Antibody edits against the Arabidopsis receptor-like kinase SD3-1

The surface this antibody Fv is modelled to cover is mostly loops, with a short helical stretch and a few strand residues. It belongs to the G-type lectin S-receptor-like serine/threonine-protein kinase SD3-1 (SD31) of Arabidopsis thaliana.

Target sequence: EIQLGSKLVVGENTLWVSNNGDFALGFFNPPGLLNRFSIGIWFNSNSIPYDQRKVVWVAGAGVVVSDNSSYFELTRNGELVLFDSLLGVPVWNSKTNRFSVSSALLRDDGNLVLLKDREEIVWQSFG

Starting binder: VH: QVQLQESGPGLVKPSQTLSLTCSFSGFSLSSYGYYVGWIRQPSGKGLEWLAHIYYSGSTSYNPSLKSRLTISKDTSKNQVSLKITSVTAADTAVYFCARVRYDWFSGYSSMDVWGQGTLVTVSS VL: DIQMTQSTSSLSASVGDRVTITCRASQDISNYLSWYQQKPGKAVKLLIYDASNLETGVPSRFSGSGSGTDYTLTISSLQQEDFATYFCQQYDNLPLTFGQGTKLEIK

Predicted structure:
């Protein structure tokens, strides 16, 4: 389960992973771009080389950030924010600051969900 | 057995459009992993990157030449083409095509296989 | 644009020598650097990627090192076939840029 304040940073190669390990969420370099990064969810199989993996969801329909320590954060206000540190601005957010989000979960079906106290889904990646 | 080969006109008059073709084998632009790029080298000078294209059709161009460059692909023929409009003597060079490797996590790009190059001279 | 400088345009050496070739970037390129070998009439050959990773099929006498703005290609025991021109190339940012080359000549 992903706690408020959790953060992924370009270049640190850290991932949010589903409980069964089947899906990963992280930064990747979209094909055709140099030094630009998106947040995506992909199937996390050891038998498929990374360069052949399919992204099943991309934050903000494919918005990108620089590699200048840009980050993806579940803020303490319960928003998912993709922030470009070179530009000094967010490029996408989930708009969930009033939904009483307590945590996020990357589910075993590849759906990223934001949860309210009692497991109530208040936002999801494929909604 | 990855191979790339350039073909071009050899001689082009100033103000005309230079057309180059890269034919390749041993890999395809039908899936992730590779770009094909164009690099040139004027006589006695360094290498200059011109453009590259990915299987998806995504392109990148050297901004100093972008207004004159067009890169395109024909995936069924394993070919990539480069056009340079309004050529001058400054466009005289050996032109190379190369396979450009892509890394999912870091976005690294290295040119792991090159063609032998084709000389193009711009002269009246 | 990131400028890549190879301060030495030509080196003379003998078979068996240890040779170093240097490359400097105008800004930190975070090890996004490749080394290439060019011989007349031959296709350019990738030697090193990511500053220090040896490309498959390249002899182990080649190695790369460095970080930030300063990078080095080393040939530990020079062979007859190693006389060529060597280029560095950065891929930290577009446009992709190359050093001017260092020609390694027989002494």
């Amino acid at each position: 389960e992903i706690q408020l304040g959790s953060k992924l940073v370009v270049g640190e190669n850290t991932l949010w992973v589903s409980n069964n390990g089947d899906f990963a969420l992280g930064f990747f370099n979209p094909p055709g771009l140099l030094n630009r990064f998106s947040i995506g969810i992909w199937f996390n199989s050891n038998s498929i080389p990374y360069d052949q993996r399919k992204v099943v969801w991309v934050a903000g329909a494919g918005v990108v950030v620089s590699d200048n320590s840009s980050y993806f954060e579940l803020t303490r206000n319960g928003e998912l924010v993709l922030f470009d540190s070179l530009l000094g601005v967010p490029v996408w957010n989930s708009k969930t600051n009033r939904f009483s989000v307590s945590s996020a979960l990357l589910r075993d079906d590849g759906n990223l969900v934001l949860l309210k106290d009692r497991e109530e889904i208040v936002w999801q990646s494929f909604g | 057995q990855v191979q790339l080969q350039e073909s071009g006109p050899g001689l082009v008059k100033p103000s005309q459009t230079l057309s180059l073709t890269c034919s390749f084998s041993g890999f395809s632009l039908s899936s992730y992993g590779y770009y094909v790029g164009w690099i040139r080298q004027p006589s006695g000078k360094g290498l200059e990157w011109l453009a590259h294209i990915y299987y998806s059709g995504s392109t990148s161009y050297n901004p100093s030449l972008k207004s004159r460059l067009t890169i395109s692909k024909d995936t069924s023929k394993n070919q990539v083409s480069l056009k340079i409009t309004s050529v001058t003597a400054a466009d005289t060079a050996v032109y190379f095509c190369a396979r450009v490797r892509y890394d999912w996590f870091s976005g690294y790009s290295s040119m792991d296989v090159w063609g032998q190059g084709t000389l193009v001279t711009v002269s009246s | 644009d990131i400028q890549m400088t190879q301060s030495t345009s030509s080196l003379s050496a003998s078979v068996g020598d240890r040779v170093t070739i240097t490359c400097r970037a105008s800004q930190d390129i975070s090890n996004y650097l490749s080394w290439y070998q060019q011989k007349p009439g031959k296709a350019v050959k990738l030697l090193i990627y990511d500053a220090s990773n040896l490309e498959t099929g390249v002899p182990s006498r080649f190695s790369g090192s460095g970080s930030g703005t300063d990078y080095t290609l080393t040939i530990s025991s020079l062979q007859q076939e190693d006389f060529a021109t060597y280029f560095c190339q950065q891929y930290d940012n577009l446009p992709l840029t190359f050093g001017q080359g260092t020609k390694l000549e027989i002494k």

Every structure and binding outcome here comes from computation, not measurement. Numbering is sequential along each chain, and binder residues are marked heavy or light. Each mutant is made from the baseline, the best design so far.

The first mutant combines heavy S58L and W104M with light D92N and L94D. The starting binder has no reliable placement on the target, so the old contacts are unknown. With these edits, binding is expected to stay equally poor. The mutant also fails to settle, and the baseline stands.

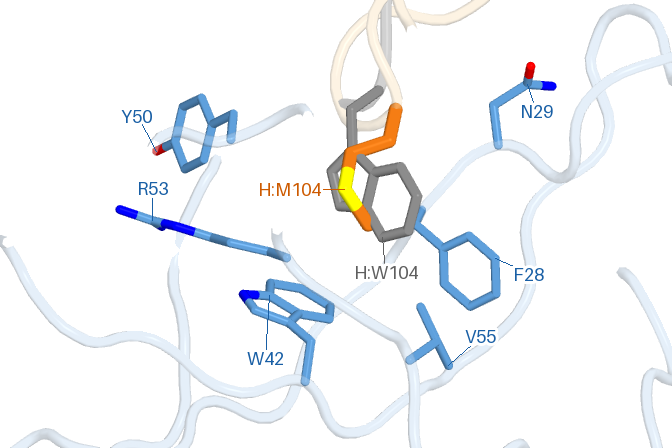
Heavy W104M near target F28, W42 and Y50, with the old side chain gray, the new one orange and target residues blue. Each close-up shows one of several predicted models, with close polar atoms joined by dashes; the text follows the consensus of the predictions, so the two can differ.

Heavy S58Q, W104M and F105Y come with light N93L, again with no old contacts to go on. These edits are predicted to leave binding just as poor. Placement remains uncertain, and none is kept.

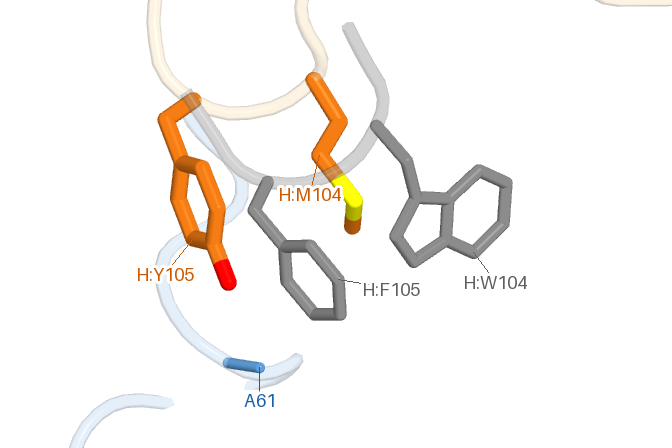
Heavy W104M and F105Y near target A61, with the old binder laid onto the new pose.

Heavy F27G, L29I, Y32G, H52Y and S60Y alter CDR-H1 and CDR-H2 of the same unplaced binder. Given these edits, it is predicted to bind better, and the mutant becomes the baseline. A defined pose appears, with heavy Y60 hydrogen-bonding to the backbone of target P31 and resting against target G32. Heavy G32 grazes target D51 and Q52, and heavy Y52 grazes target L34. The new loop contact or the reduced bulk in CDR-H1 may help, but neither is isolated.

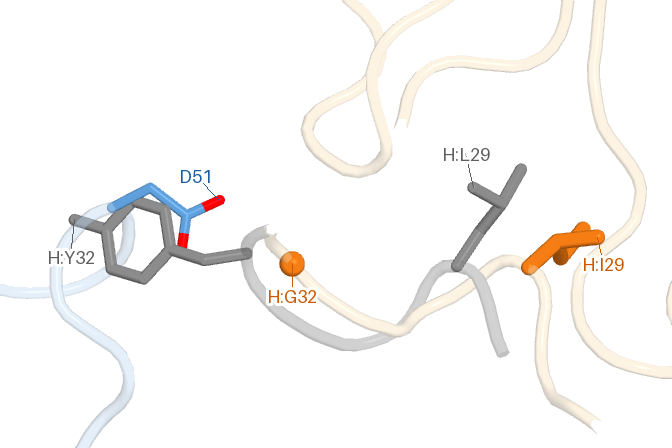
Heavy Y32G and L29I with target D51, the old binder overlaid on the new pose.

Heavy S58I replaces a serine with no lasting contact, and light D92N an aspartate hydrogen-bonded to target N35. There is reason to expect that the pair makes binding weaker. The defined pose disappears, leaving no contacts to show which edit is responsible, and both are dropped.

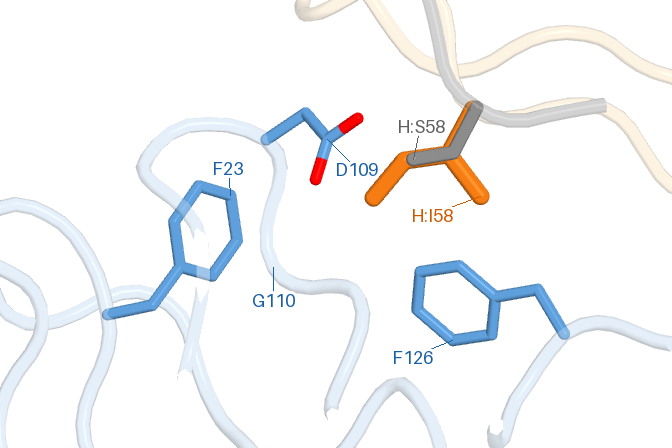
Heavy S58I near target F23, D109 and F126, the old binder overlaid on the new pose.

Heavy G107K changes a CDR-H3 glycine that brushes target N29 and F37. This mutant loses predicted affinity and is discarded. It no longer docks reliably, perhaps because lysine lacks room or the loop needs glycine's backbone freedom.

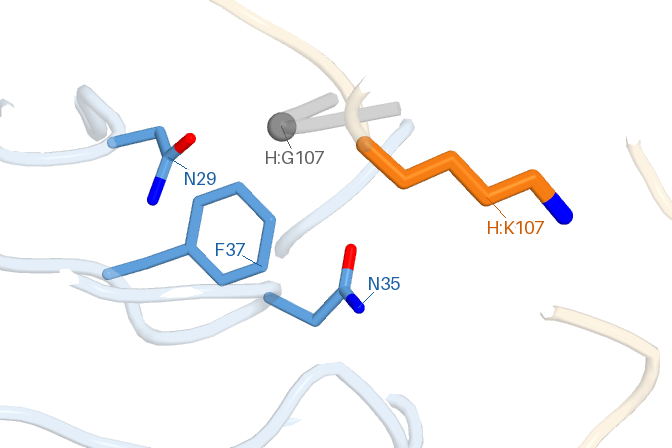
Heavy G107K near target N29, N35 and F37.

Heavy S106R comes with light D92N and L94Y. Beforehand, heavy S106 grazes target F37, light D92 hydrogen-bonds to target N35, and light L94 rests on target L34. Once these edits are made, binding is expected to increase greatly, giving a new baseline. Heavy R106 forms a salt bridge with target D67, which light N92 just reaches, and light Y94 covers target L34 and N35. The pose shifts toward target G32 and L34, costing heavy Y54 and Y55 contacts at target D51 and Q52. Adding a positive charge and removing a negative one near an aspartate plausibly helps, as may the broader aromatic ring.

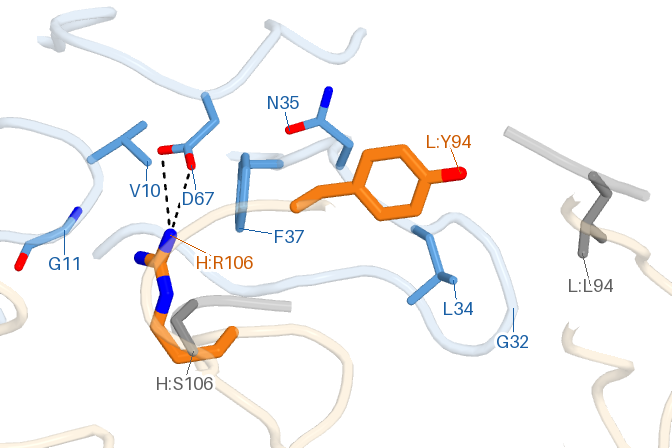
Heavy S106R and light L94Y near target L34, N35, F37 and D67.

Next come heavy S31T, G32S and Y60N. Heavy S31 has no stable contact, heavy G32 grazes target D51, and heavy Y60 lies along target G32 to L34, hydrogen-bonding to their backbone. The edits strengthen predicted binding and are carried forward. Heavy N60 keeps the bond to target G32, and heavy S32 skims target P49, D51 and Q52. The pose shifts again, giving up some loop contacts while heavy Y54 and Y55 regain target D51 and heavy Y102 meets target N29. The smaller asparagine may let the binder span loop and helix together.

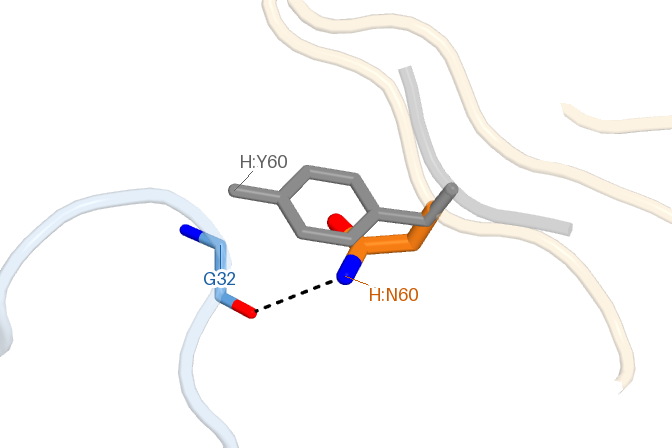
Heavy Y60N near target G32, the old binder overlaid on the new pose.

Heavy S110A and light D28S replace residues without persistent target contacts. If the binder is given both, it is expected to bind about the same, so the baseline stands. Light S28 brushes target L86 and CDR-H3 adds contacts with target G11 and N29, to no evident benefit.

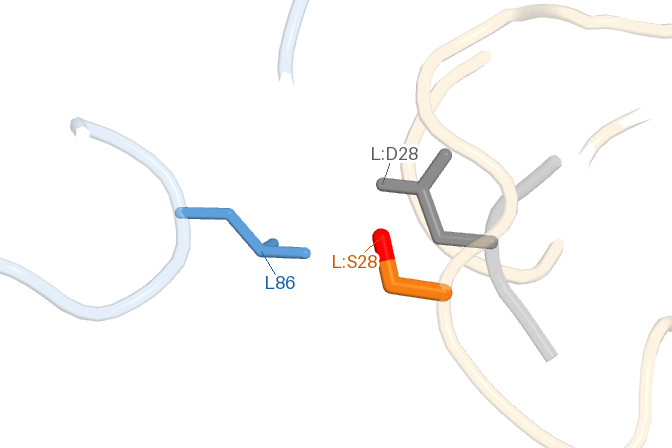
Light D28S near target L86.

Heavy S58I now appears alone, replacing a serine that still has no steady partner. There is reason to expect weaker binding, and the baseline is retained. The isoleucine presses on target G32 and the pose moves, with heavy Y54, Y55 and W104 losing contacts to target D51. That loss may outweigh the gains, which include packing on target L34.

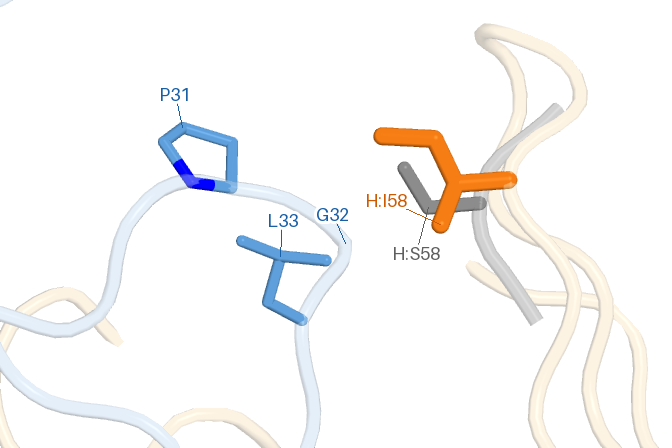
Heavy S58I near target P31, G32 and L33, the old binder overlaid on the new pose.

Heavy Y55R replaces a tyrosine hydrogen-bonded to target D51 and Q52, and heavy F105K a phenylalanine set against target N13, W42 and Y50. The mutant suffers a large loss of predicted affinity and is dropped. No dependable pose remains. Putting a charge against an aromatic patch is a plausible cause, though losing the tyrosine may also matter.

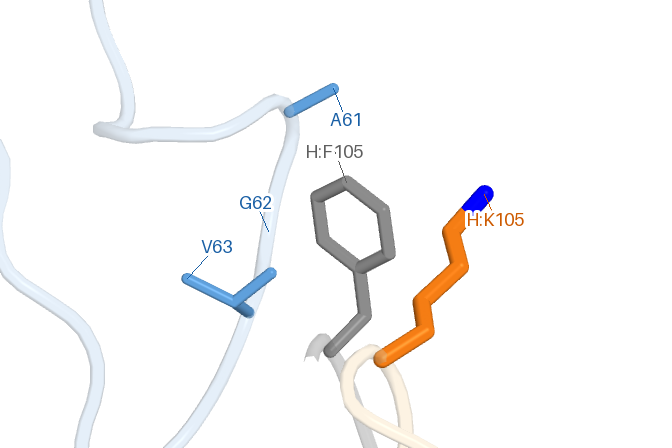
Heavy F105K near target A61, G62 and V63, the old binder overlaid on the new pose.

Heavy R106Q is paired with light Y94W. In this baseline the arginine only skims target G11, N29 and F37, while the tyrosine bonds to the backbone of target G32 and rests on target L34. With both edits, binding is expected to fall far below the baseline, and neither is kept. Heavy Q106 hydrogen-bonds to target G11 and N13, and light W94 preserves the tyrosine's contacts, but light L96 loses target L34. The contacts explain little of so large a drop; lost charge or added bulk may be responsible.

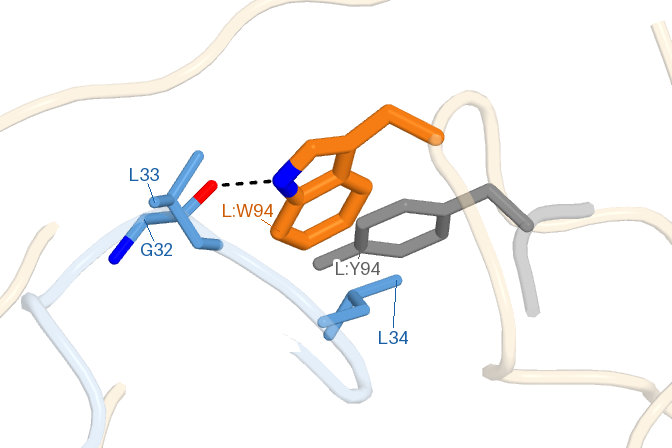
Light Y94W near target G32, L33 and L34.

Heavy S58I and S110A are combined with light D28S, all at positions lacking steady contact. Together they strengthen predicted binding and enter the baseline. Heavy I58 now lies against target P31 without displacing the binder, while the other two stay uninvolved. Since the isoleucine alone fares worse and the other pair is neutral, the benefit appears to depend on the combination.

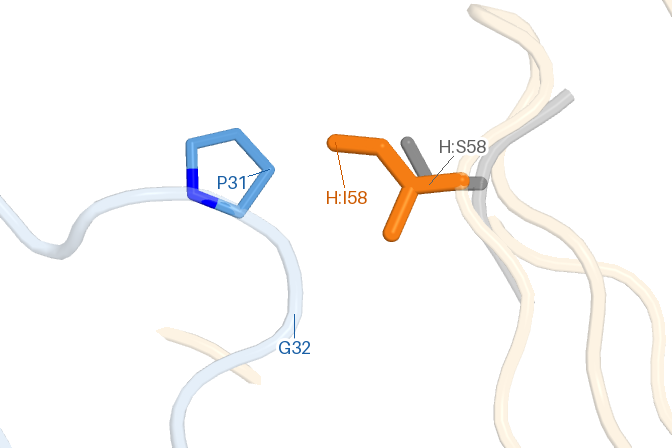
Heavy S58I near target P31 and G32.

Heavy I29F, Y52H and S109T follow. Of the old residues, only heavy Y52 reaches the target, lightly, at G32 and L34. Given these edits, the binder is predicted to bind slightly better, and all are kept. None of the new side chains holds the target, but heavy Y35 gains packing against target G32, suggesting an indirect effect.

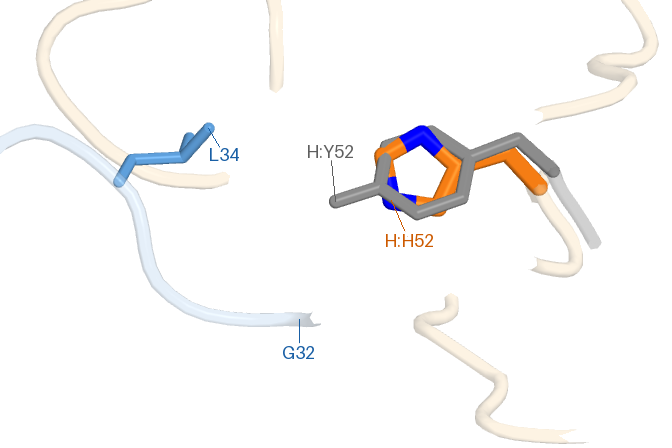
Heavy Y52H near target G32 and L34.

Heavy G27F and V100I enlarge residues with no regular target contact. There is reason to expect that binding becomes neither stronger nor weaker, so the baseline stays. The new side chains also miss the target, which may explain the tolerance.

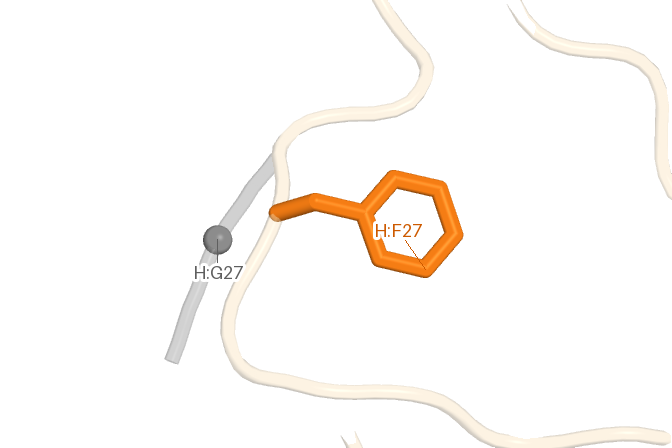
Heavy G27F, with no target residue close enough to draw.

Heavy G27F, F29L and S30T change CDR-H1 residues that do not engage the target. The mutant loses a little predicted affinity and is set aside. The edited positions still make no lasting contact, so a change in loop shape is one possible cause.

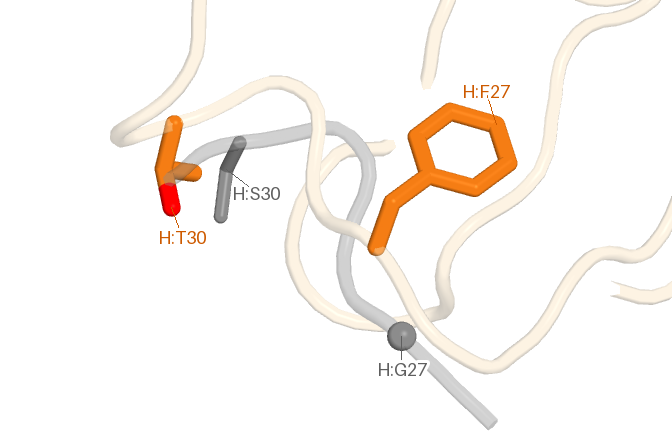
Heavy S30T and G27F, with no target residue within drawing range.

Light N92S shortens an asparagine hydrogen-bonded to target N35. With this edit, binding is expected to stay level with the baseline, which is retained. The serine only grazes target L34 and N35, while heavy T31 and Y55 gain contacts with target Q52. The lost bond seems either dispensable or compensated.

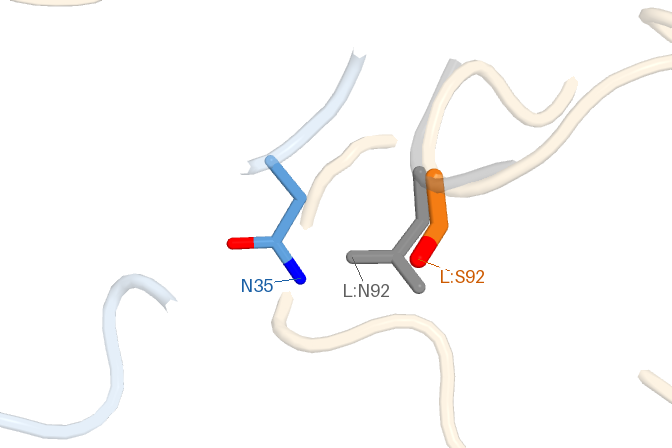
Light N92S near target N35.

Heavy G27F and T109E replace residues with no steady target partner. They slightly weaken predicted binding and are dropped. Neither new residue engages the target; heavy Y35 loses its packing on target G32, while heavy T31 gains a backbone bond to target Q52. The cost is probably indirect.

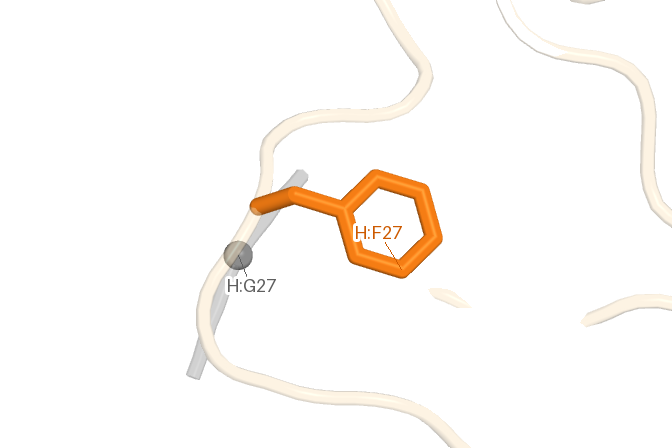
Heavy G27F, with no target residue near enough to show.

Heavy G27F and F29L come with light S34N, again at positions without stable contacts. Given these edits, the binder is expected to bind slightly worse, and the baseline holds. The new residues stay off the target. Heavy T31 again bonds to target Q52, but heavy Y35 and light Y94 lose packing on target G32, which may account for the dip.

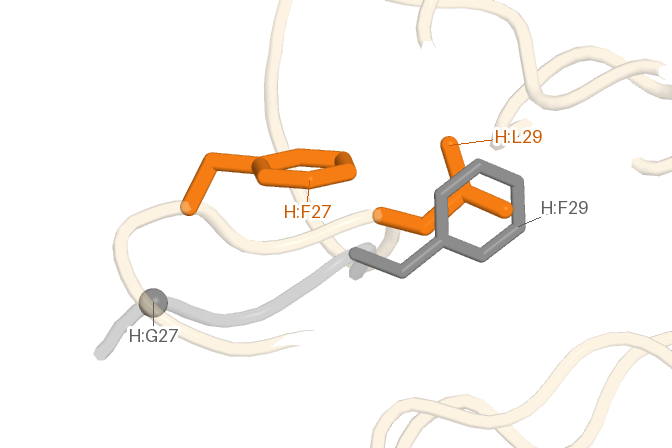
Heavy G27F and F29L, with no target residue close enough to draw.

The best design overall is the baseline established by heavy I29F, Y52H and S109T. It has a confidently modelled interface and is predicted to bind far better than the start. Its net edits are heavy F27G, L29F, S31T, Y32S, S58I, S60N, S106R, S109T and S110A, and light D28S, D92N and L94Y.

Final binder: VH: QVQLQESGPGLVKPSQTLSLTCSFSGGSFSTSGYYVGWIRQPSGKGLEWLAHIYYSGITNYNPSLKSRLTISKDTSKNQVSLKITSVTAADTAVYFCARVRYDWFRGYTAMDVWGQGTLVTVSS VL: DIQMTQSTSSLSASVGDRVTITCRASQSISNYLSWYQQKPGKAVKLLIYDASNLETGVPSRFSGSGSGTDYTLTISSLQQEDFATYFCQQYNNYPLTFGQGTKLEIK

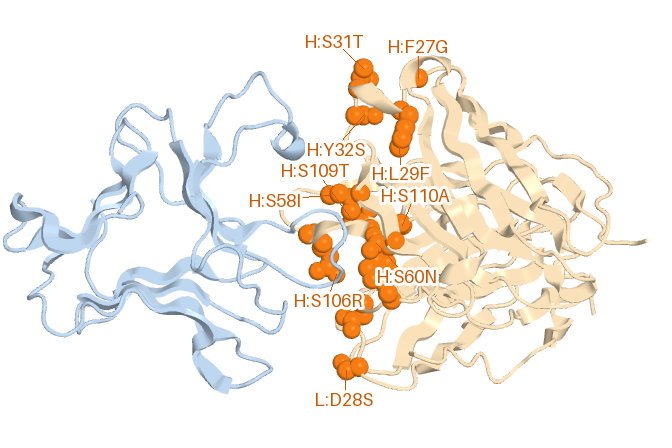
The whole final complex, with the target pale blue, the binder pale orange and side chains that differ from the start as orange spheres.

The predictions favor large aromatic side chains in CDR-H3. Heavy W104 and F105 lie against target W42 and Y50, heavy Y102 against target N29 and P31, and heavy Y108 against target L34. The target's P31 to N35 loop suits hydrogen-bonding side chains with packing alongside: heavy Y35, heavy N60 and light Y94 bond to the backbone of target G32, and heavy I58 covers target P31, though it helps only with its companion edits. The target's acidic residues suit tyrosine or a positive charge, with heavy Y54 at target D51, and heavy R106 and light Y32 at target D67. Light position 92 accepts asparagine or serine.

The predictions disfavor lysine in place of heavy G107, the joint exchange of heavy Y55 and F105 for basic residues, and heavy R106Q together with light Y94W. Mutants that restore heavy F27 are level at best. The predictions also argue against adding contacts for their own sake, since extra hydrogen bonds or packing can accompany weaker modelled binding.